User: How does this antibody Fv sit on the growth inhibitor PemK?

Target: MIRGEIWTVAGGVYTTKTRPAVIVQDGLFDATLSVVVAPMTSHLLDAPLMRIRIPAGEGGLSGLDRDSDVMVDKLTAVRRSNVLARVGRLTSEQLVEVERSLMAFLGLAR

Starting design: VH: EVQLVESGGGLVQPGGSLRLSCSASGFTFSDYAMHWVRQVPGKGLVWISFTNNSGLNTAYADSVRGRFIISRDNAKNTLYLEMNNLRGEDTAVYYCARKGLYIQDWGQGTLVTVSS VL: DIQLTQSPDSLAVSLGERATINCKSSQSLTDDDDDDTPLNWYQQRPGQPPRLLIHWTDNRASGVPDRFSGSGFGTDFTLTITSLQAEDVAIYYCQQSDFPSATFGQGTKLEIK

Predicted structure:
């Protein structure tokens, strides 16, 4: 598991069904029993400060079958044992957008 | 090309034990969750067991819990099912299946027959 | 545990006609915050392992003809085969993944009338 990768996850408040999620936790903290993720949804919302659009791409980096939003507003921790299978990854540019949105959402960019 | 090949099926007496293997190739095995699913000849598909990519999370259908053990060896690209205290109702074709977002690929199956 | 009930148990349809197979779940499979539903459809021809047709309600898997389509919401899901072909004779299963399990419907046998 590497930051910016997309994995299927379960067992969180917003992951009661299994869904893809972006790993947002820094590798310096790989020893924790849980990992912080941003869940993804195909229910697209035009809210660019809270939602980062990842286009579908068979053969693309994301591995997703539909256009999806990273839900920065639904940041959650899951047990590492509930990270199930790798789907793909974000581009460097997409990961930067997620990081910027996290800073804005959490009030860290002021 | 993704390939999943089950082996280890055969005839076993009630109360006996058997170990199934599923050899994986054509993909990064350690990235994927795996299932065992069985099918009584002429009947439907029945899920029996799951493990995540690392093998640290396992689950079982009630009918097999306590008797069957799923495991994986990611260095050997192999999934296992250890079946203990076998019963007549365990007679079936056993499939291993690869899961990413959904169950994507299936092996050809291996037949287990539990009979006196 | 979620249960899936398919209807009909068997179906005979003339070549070139439409076949419709229904799957009903005992609980809603739809999330409050998105429309994604982990309901999949598999085809099993005689003597073969299952083959994925439709994933996540309405997405065709690679290599699946466009005469196959899926739809549904909540508890009610449908597989539709238009312009039925002889090679479509098979048993069809709906399946859902609710961690950690995978639940299958009982199957629907499709035959040519």

Model: Every structure and outcome here is computed, with nothing measured in a lab. H: and L: mark the binder's heavy and light chains, each numbered sequentially; unprefixed residues are the target's.

The heavy chain covers Ser81 to Val87, with H:Phe50, H:Asn52 and H:Asn53 gathered around Leu84. The acidic CDR-L1 loop forms salt bridges with Lys17, Arg19, Arg66 and Lys74, while H:Tyr102 and L:His55 hydrogen-bond to Asp65.

User: Does H:leucine 101 to threonine enhance affinity?

Model: No, predicted affinity is greatly diminished. This CDR-H3 leucine rests against Thr8, Pro20 and Val87, a largely nonpolar patch that may suit the smaller, polar threonine poorly. The mutant cannot be placed reliably, so its contacts are unknown.

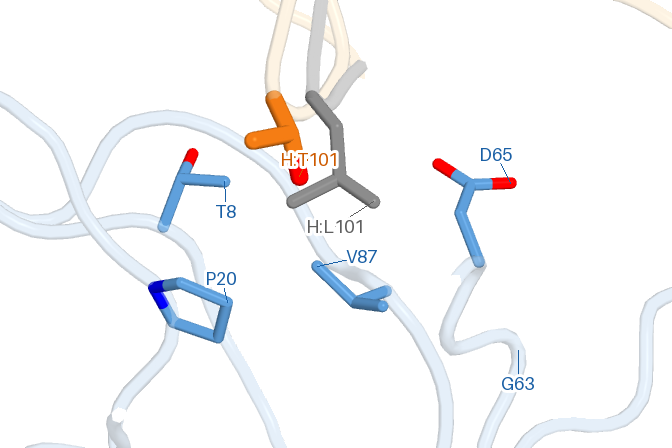
H:leucine 101 to threonine near Thr8, Pro20 and Val87, with the old side chain gray, the new one orange and target residues blue. Only one of the repeated predictions is pictured each time, with dashes for its possible hydrogen bonds; the text follows the consensus of the predictions, so the two can differ.

User: Is H:tyrosine 32 to arginine favourable or unfavourable?

Model: Unfavourable, as modelled. The CDR-H1 tyrosine skims Leu84, Ala85 and Arg86. Arginine hydrogen-bonds to the Arg86 backbone, but H:Leu101 loses Thr8. Placing a positive charge near Arg86 may outweigh the new bond.

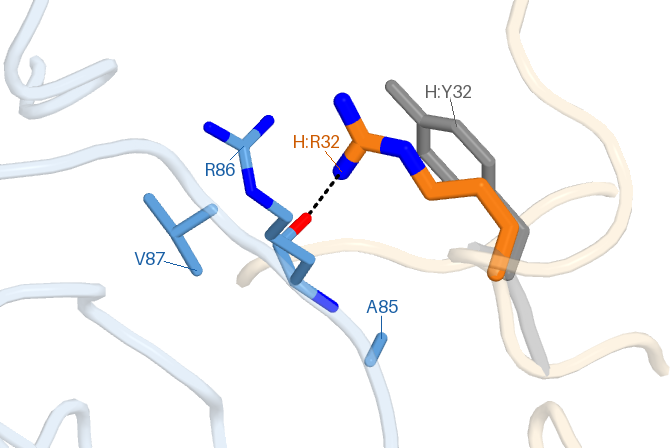
H:tyrosine 32 to arginine, with Ala85, Arg86 and Val87.

User: Does L:aspartate 58 to tryptophan weaken or strengthen the grip?

Model: Neither, the predicted grip is essentially unchanged. In CDR-L2, a salt bridge with Arg66 gives way to a ring lying against it, which may compensate.

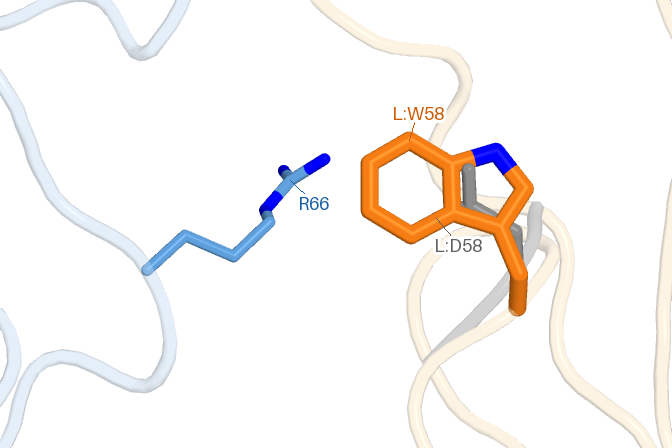
L:aspartate 58 to tryptophan, beside Arg66.

User: With H:asparagine 52 to isoleucine and L:aspartate 33 to glutamine, is binding tighter or looser?

Model: Far looser in the prediction, with no dependable placement. H:Asn52 hydrogen-bonds to the backbone of Ser81 and Val83, which an isoleucine side chain cannot do, and L:Asp33 pairs with Lys74. Either replacement could be responsible.

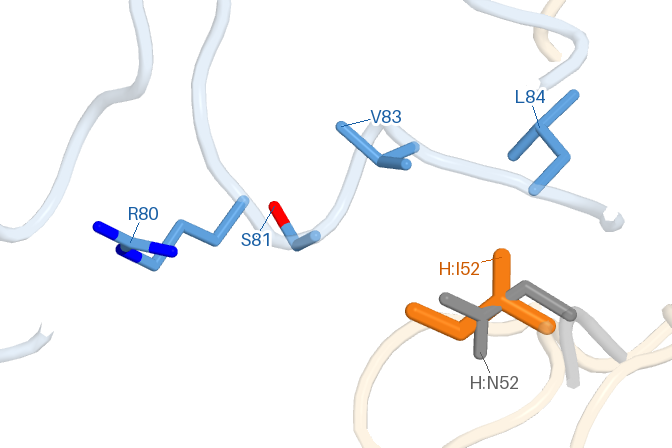
H:asparagine 52 to isoleucine, with Ser81, Val83 and Leu84.

User: Does L:aspartate 33 to lysine enhance affinity?

Model: No, computed affinity is comparable. Lysine gives up the Lys74 salt bridge and only brushes Val13, suggesting that this bridge is dispensable.

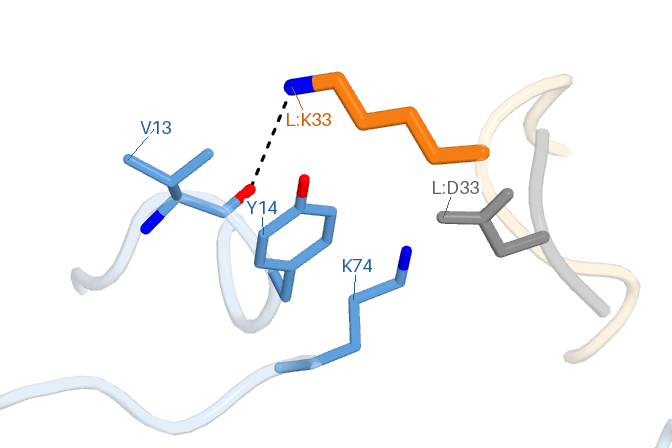
L:aspartate 33 to lysine, with Val13, Tyr14 and Lys74.

User: Is L:phenylalanine 99 to leucine favourable or unfavourable?

Model: Neither; the prediction looks neutral. The CDR-L3 ring touches Ala10, Asn82 and Leu84, whereas leucine just grazes Thr18. New hydrogen bonds from the L:Asp98 backbone to Thr18 may offset the loss. The starting design remains the running best.

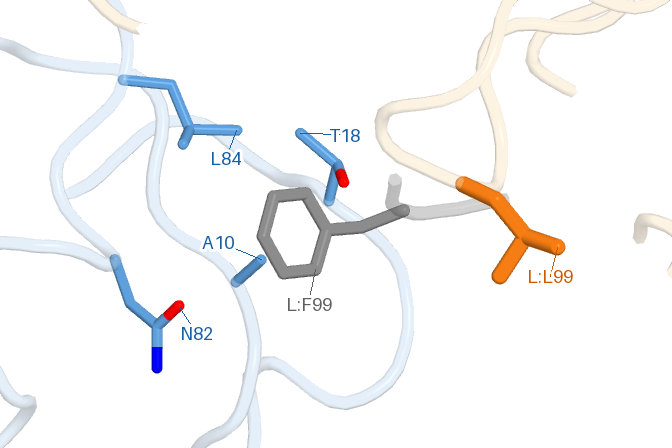
L:phenylalanine 99 to leucine, with Ala10, Thr18, Asn82 and Leu84.

User: Does H:asparagine 53 to phenylalanine weaken or strengthen the grip?

Model: It strengthens the predicted grip, and this mutant becomes the running best. The CDR-H2 residue keeps its contacts with Trp7 and Leu84, including the backbone hydrogen bond to Leu84, and adds Val83. An aromatic ring plausibly suits this hydrophobic patch better than an amide. Elsewhere, L:Asp34 gains a hydrogen bond to Ser42.

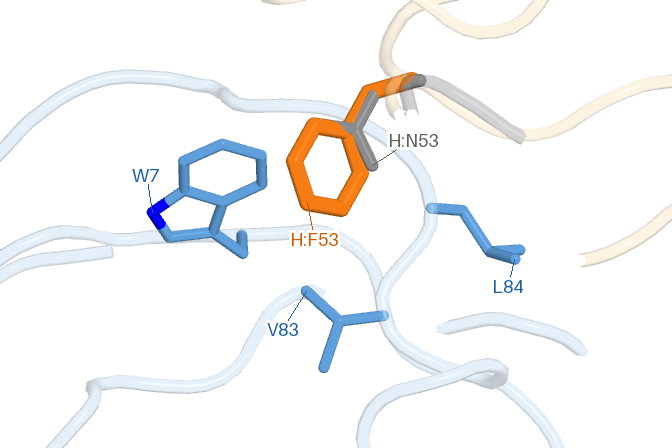
H:asparagine 53 to phenylalanine, with Trp7, Val83 and Leu84.

User: Does L:aspartate 98 to tyrosine make binding tighter or looser?

Model: Tighter, as computed, so it is carried forward too. Aspartate makes no lasting contact; tyrosine lies along Thr16 and Lys17 while its backbone hydrogen-bonds to Thr18, probably seating CDR-L3 better. L:Pro100 takes over Ala10 and Leu84 from L:Phe99.

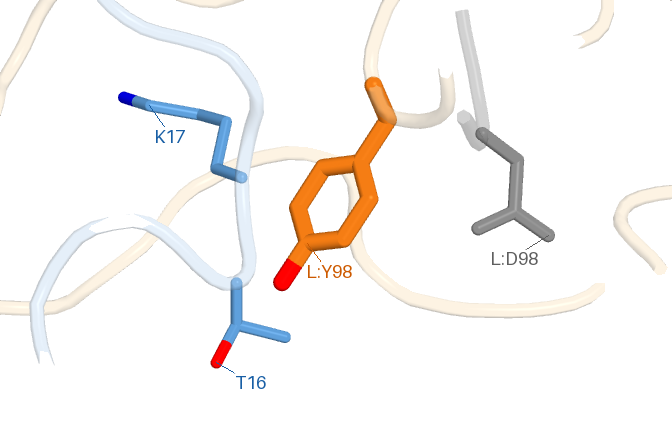
L:aspartate 98 to tyrosine, with Thr16 and Lys17.

User: Does L:serine 97 to asparagine enhance affinity over this running best?

Model: No, predicted affinity is diminished. Both residues scarcely reach Thr18, but L:Asp33 loses the bonds it now makes to Arg19 and Thr41, so the cost may be indirect.

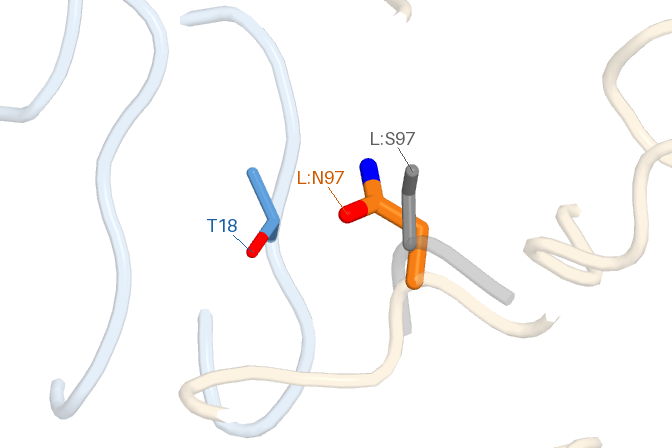
L:serine 97 to asparagine, near Thr18.

User: Is L:serine 97 to isoleucine favourable or unfavourable?

Model: Unfavourable in the prediction. Contact with Thr18 stays marginal, and CDR-L1 loses hydrogen bonds to Thr41 and Ser42. Since polar and nonpolar replacements both fare worse, extra bulk here may disturb that loop.

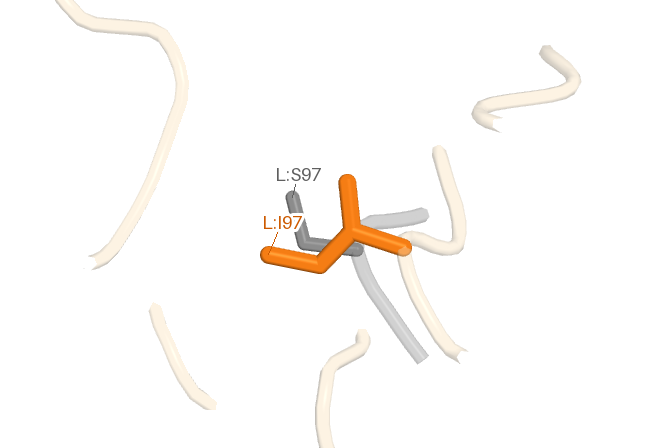
L:serine 97 to isoleucine, with no target residue close enough to draw.

User: Do H:phenylalanine 53 to isoleucine and L:aspartate 33 to asparagine together weaken or strengthen the grip?

Model: They weaken the modelled grip. Isoleucine still touches Trp7 and Leu84 but loses Val83 and the backbone bond to Leu84. L:Asn33 leaves Arg19 and Thr41 for Tyr14. Either set of losses could matter.

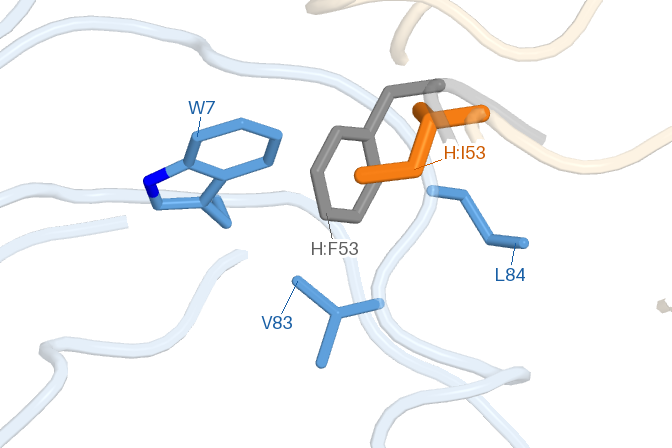
H:phenylalanine 53 to isoleucine, with Trp7, Val83 and Leu84.

User: With H:phenylalanine 53 to glutamine and H:leucine 56 to tryptophan, is binding tighter or looser?

Model: Much looser, by prediction. Glutamine retains Trp7 and Leu84 but loses Val83, while tryptophan meets Ser81 as leucine does. Lost hydrophobic contact or added bulk in CDR-H2 may contribute, though the contacts hardly explain so large a drop.

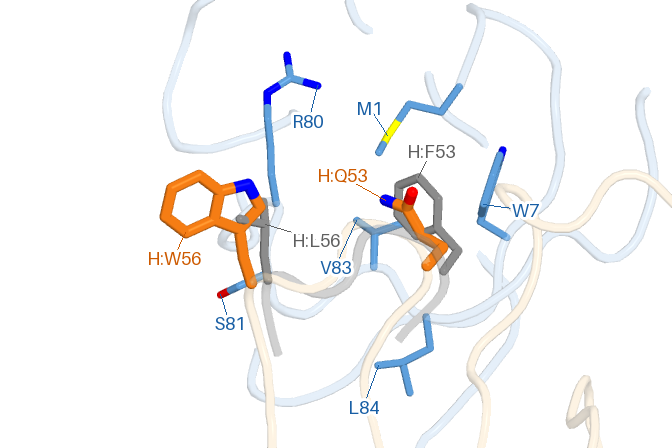
H:phenylalanine 53 to glutamine and H:leucine 56 to tryptophan, with Trp7, Ser81, Val83 and Leu84.

User: Does combining H:leucine 56 to isoleucine with L:proline 38 to phenylalanine enhance affinity?

Model: No, expected affinity is diminished. Isoleucine nearly loses Ser81, while phenylalanine keeps proline's contact with Lys17. In CDR-L1, the Arg19 salt bridge passes from L:Asp33 to L:Asp31. The two replacements' effects cannot be separated.

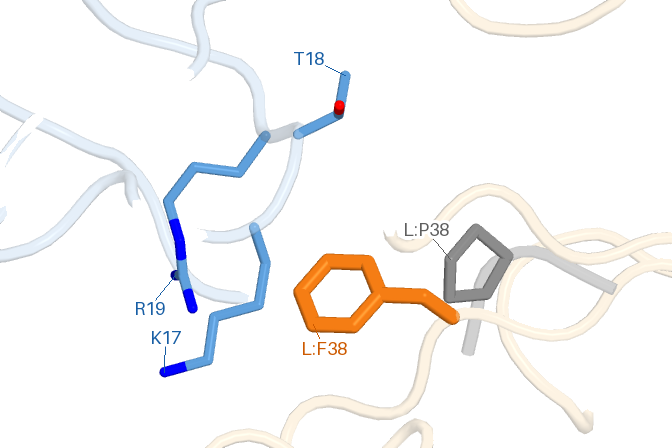
L:proline 38 to phenylalanine, with Lys17, Thr18 and Arg19.

User: Is H:glutamine 104 to glutamate with L:aspartate 35 to proline favourable or unfavourable?

Model: Favourable, as predicted, and both join the running best. H:104 has no persistent target contact either way. Proline stays against His43 but gives up hydrogen bonds to it and Ser42, while H:Tyr102 gains one to Asp65 and L:Asp34 one to Lys17. Proline may stiffen CDR-L1, but neither replacement is tested alone.

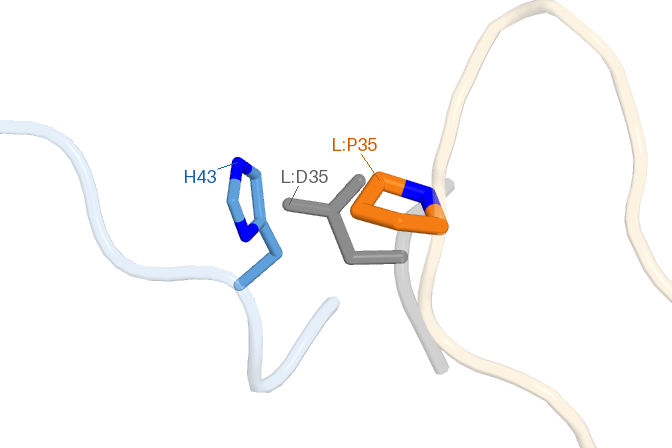
L:aspartate 35 to proline beside His43, with the old binder overlaid on the new pose.

User: Does L:asparagine 59 to glutamate weaken or strengthen the grip?

Model: Neither, the computed grip is essentially unchanged. Both side chains lean on Arg66 from CDR-L2, and the added charge forms no salt bridge. Asparagine stays.

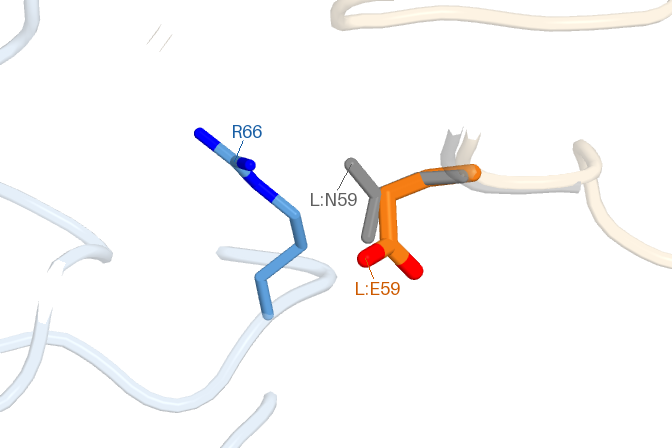
L:asparagine 59 to glutamate, beside Arg66.

User: With H:leucine 101 to phenylalanine and L:aspartate 34 to glutamine, is binding tighter or looser?

Model: Far looser, as modelled. Phenylalanine keeps Val87 and trades Leu64 for Thr8 and Pro20. Glutamine hydrogen-bonds to Lys17 and Arg19 but loses aspartate's salt bridges to them and its bond to Thr41. Lost charge, crowding by the ring, or both could be the cause.

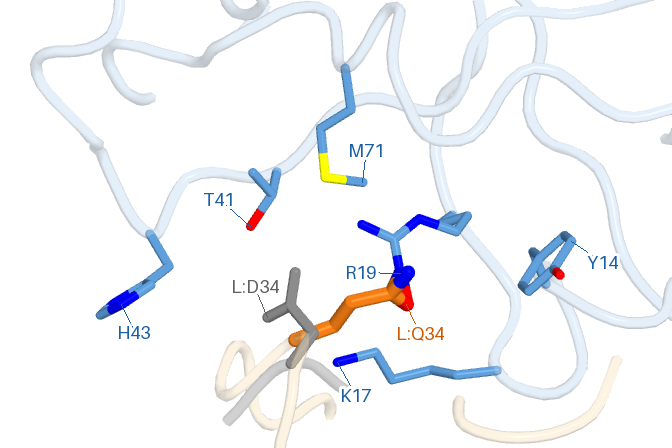
L:aspartate 34 to glutamine, with Lys17, Arg19 and Thr41.

User: Which design is best overall?

Model: The one carrying H:Phe53, H:Glu104, L:Pro35 and L:Tyr98. It is predicted to bind far better than the start, with a confidently modelled interface.

Final design: VH: EVQLVESGGGLVQPGGSLRLSCSASGFTFSDYAMHWVRQVPGKGLVWISFTNFSGLNTAYADSVRGRFIISRDNAKNTLYLEMNNLRGEDTAVYYCARKGLYIEDWGQGTLVTVSS VL: DIQLTQSPDSLAVSLGERATINCKSSQSLTDDDDPDTPLNWYQQRPGQPPRLLIHWTDNRASGVPDRFSGSGFGTDFTLTITSLQAEDVAIYYCQQSYFPSATFGQGTKLEIK

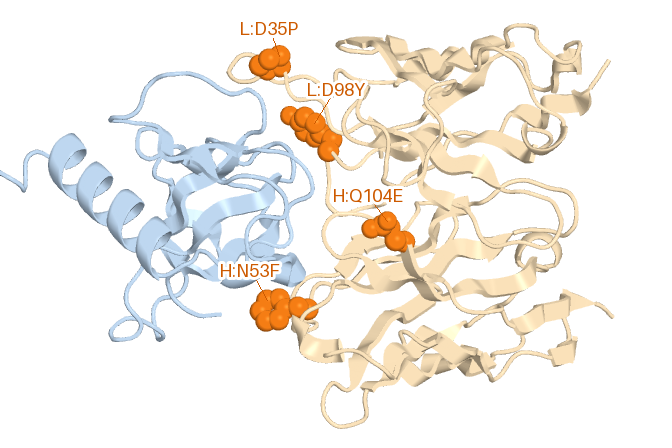
The final complex, with the target pale blue, the binder pale orange and side chains that differ from the start as orange spheres.

User: What does this target want from a binder?

Model: The predictions favour aromatic side chains at two sites, each supported by a single replacement: phenylalanine at H:53 against Trp7, Val83 and Leu84, and tyrosine at L:98 along Thr16 and Lys17. They also favour leucine at H:101 by Val87 and a small serine at L:97. L:Pro35 and H:Glu104 are supported only as a pair.

Less directly, they favour keeping H:Asn52 for its hydrogen bonds to the target backbone, leucine at H:56, and the negative charge of L:Asp34 facing Lys17 and Arg19. The starting salt bridges at L:33 and L:58 look dispensable, and L:59 and L:99 tolerate the replacements tried. The predictions argue against threonine at H:101, arginine at H:32 and extra bulk at L:97.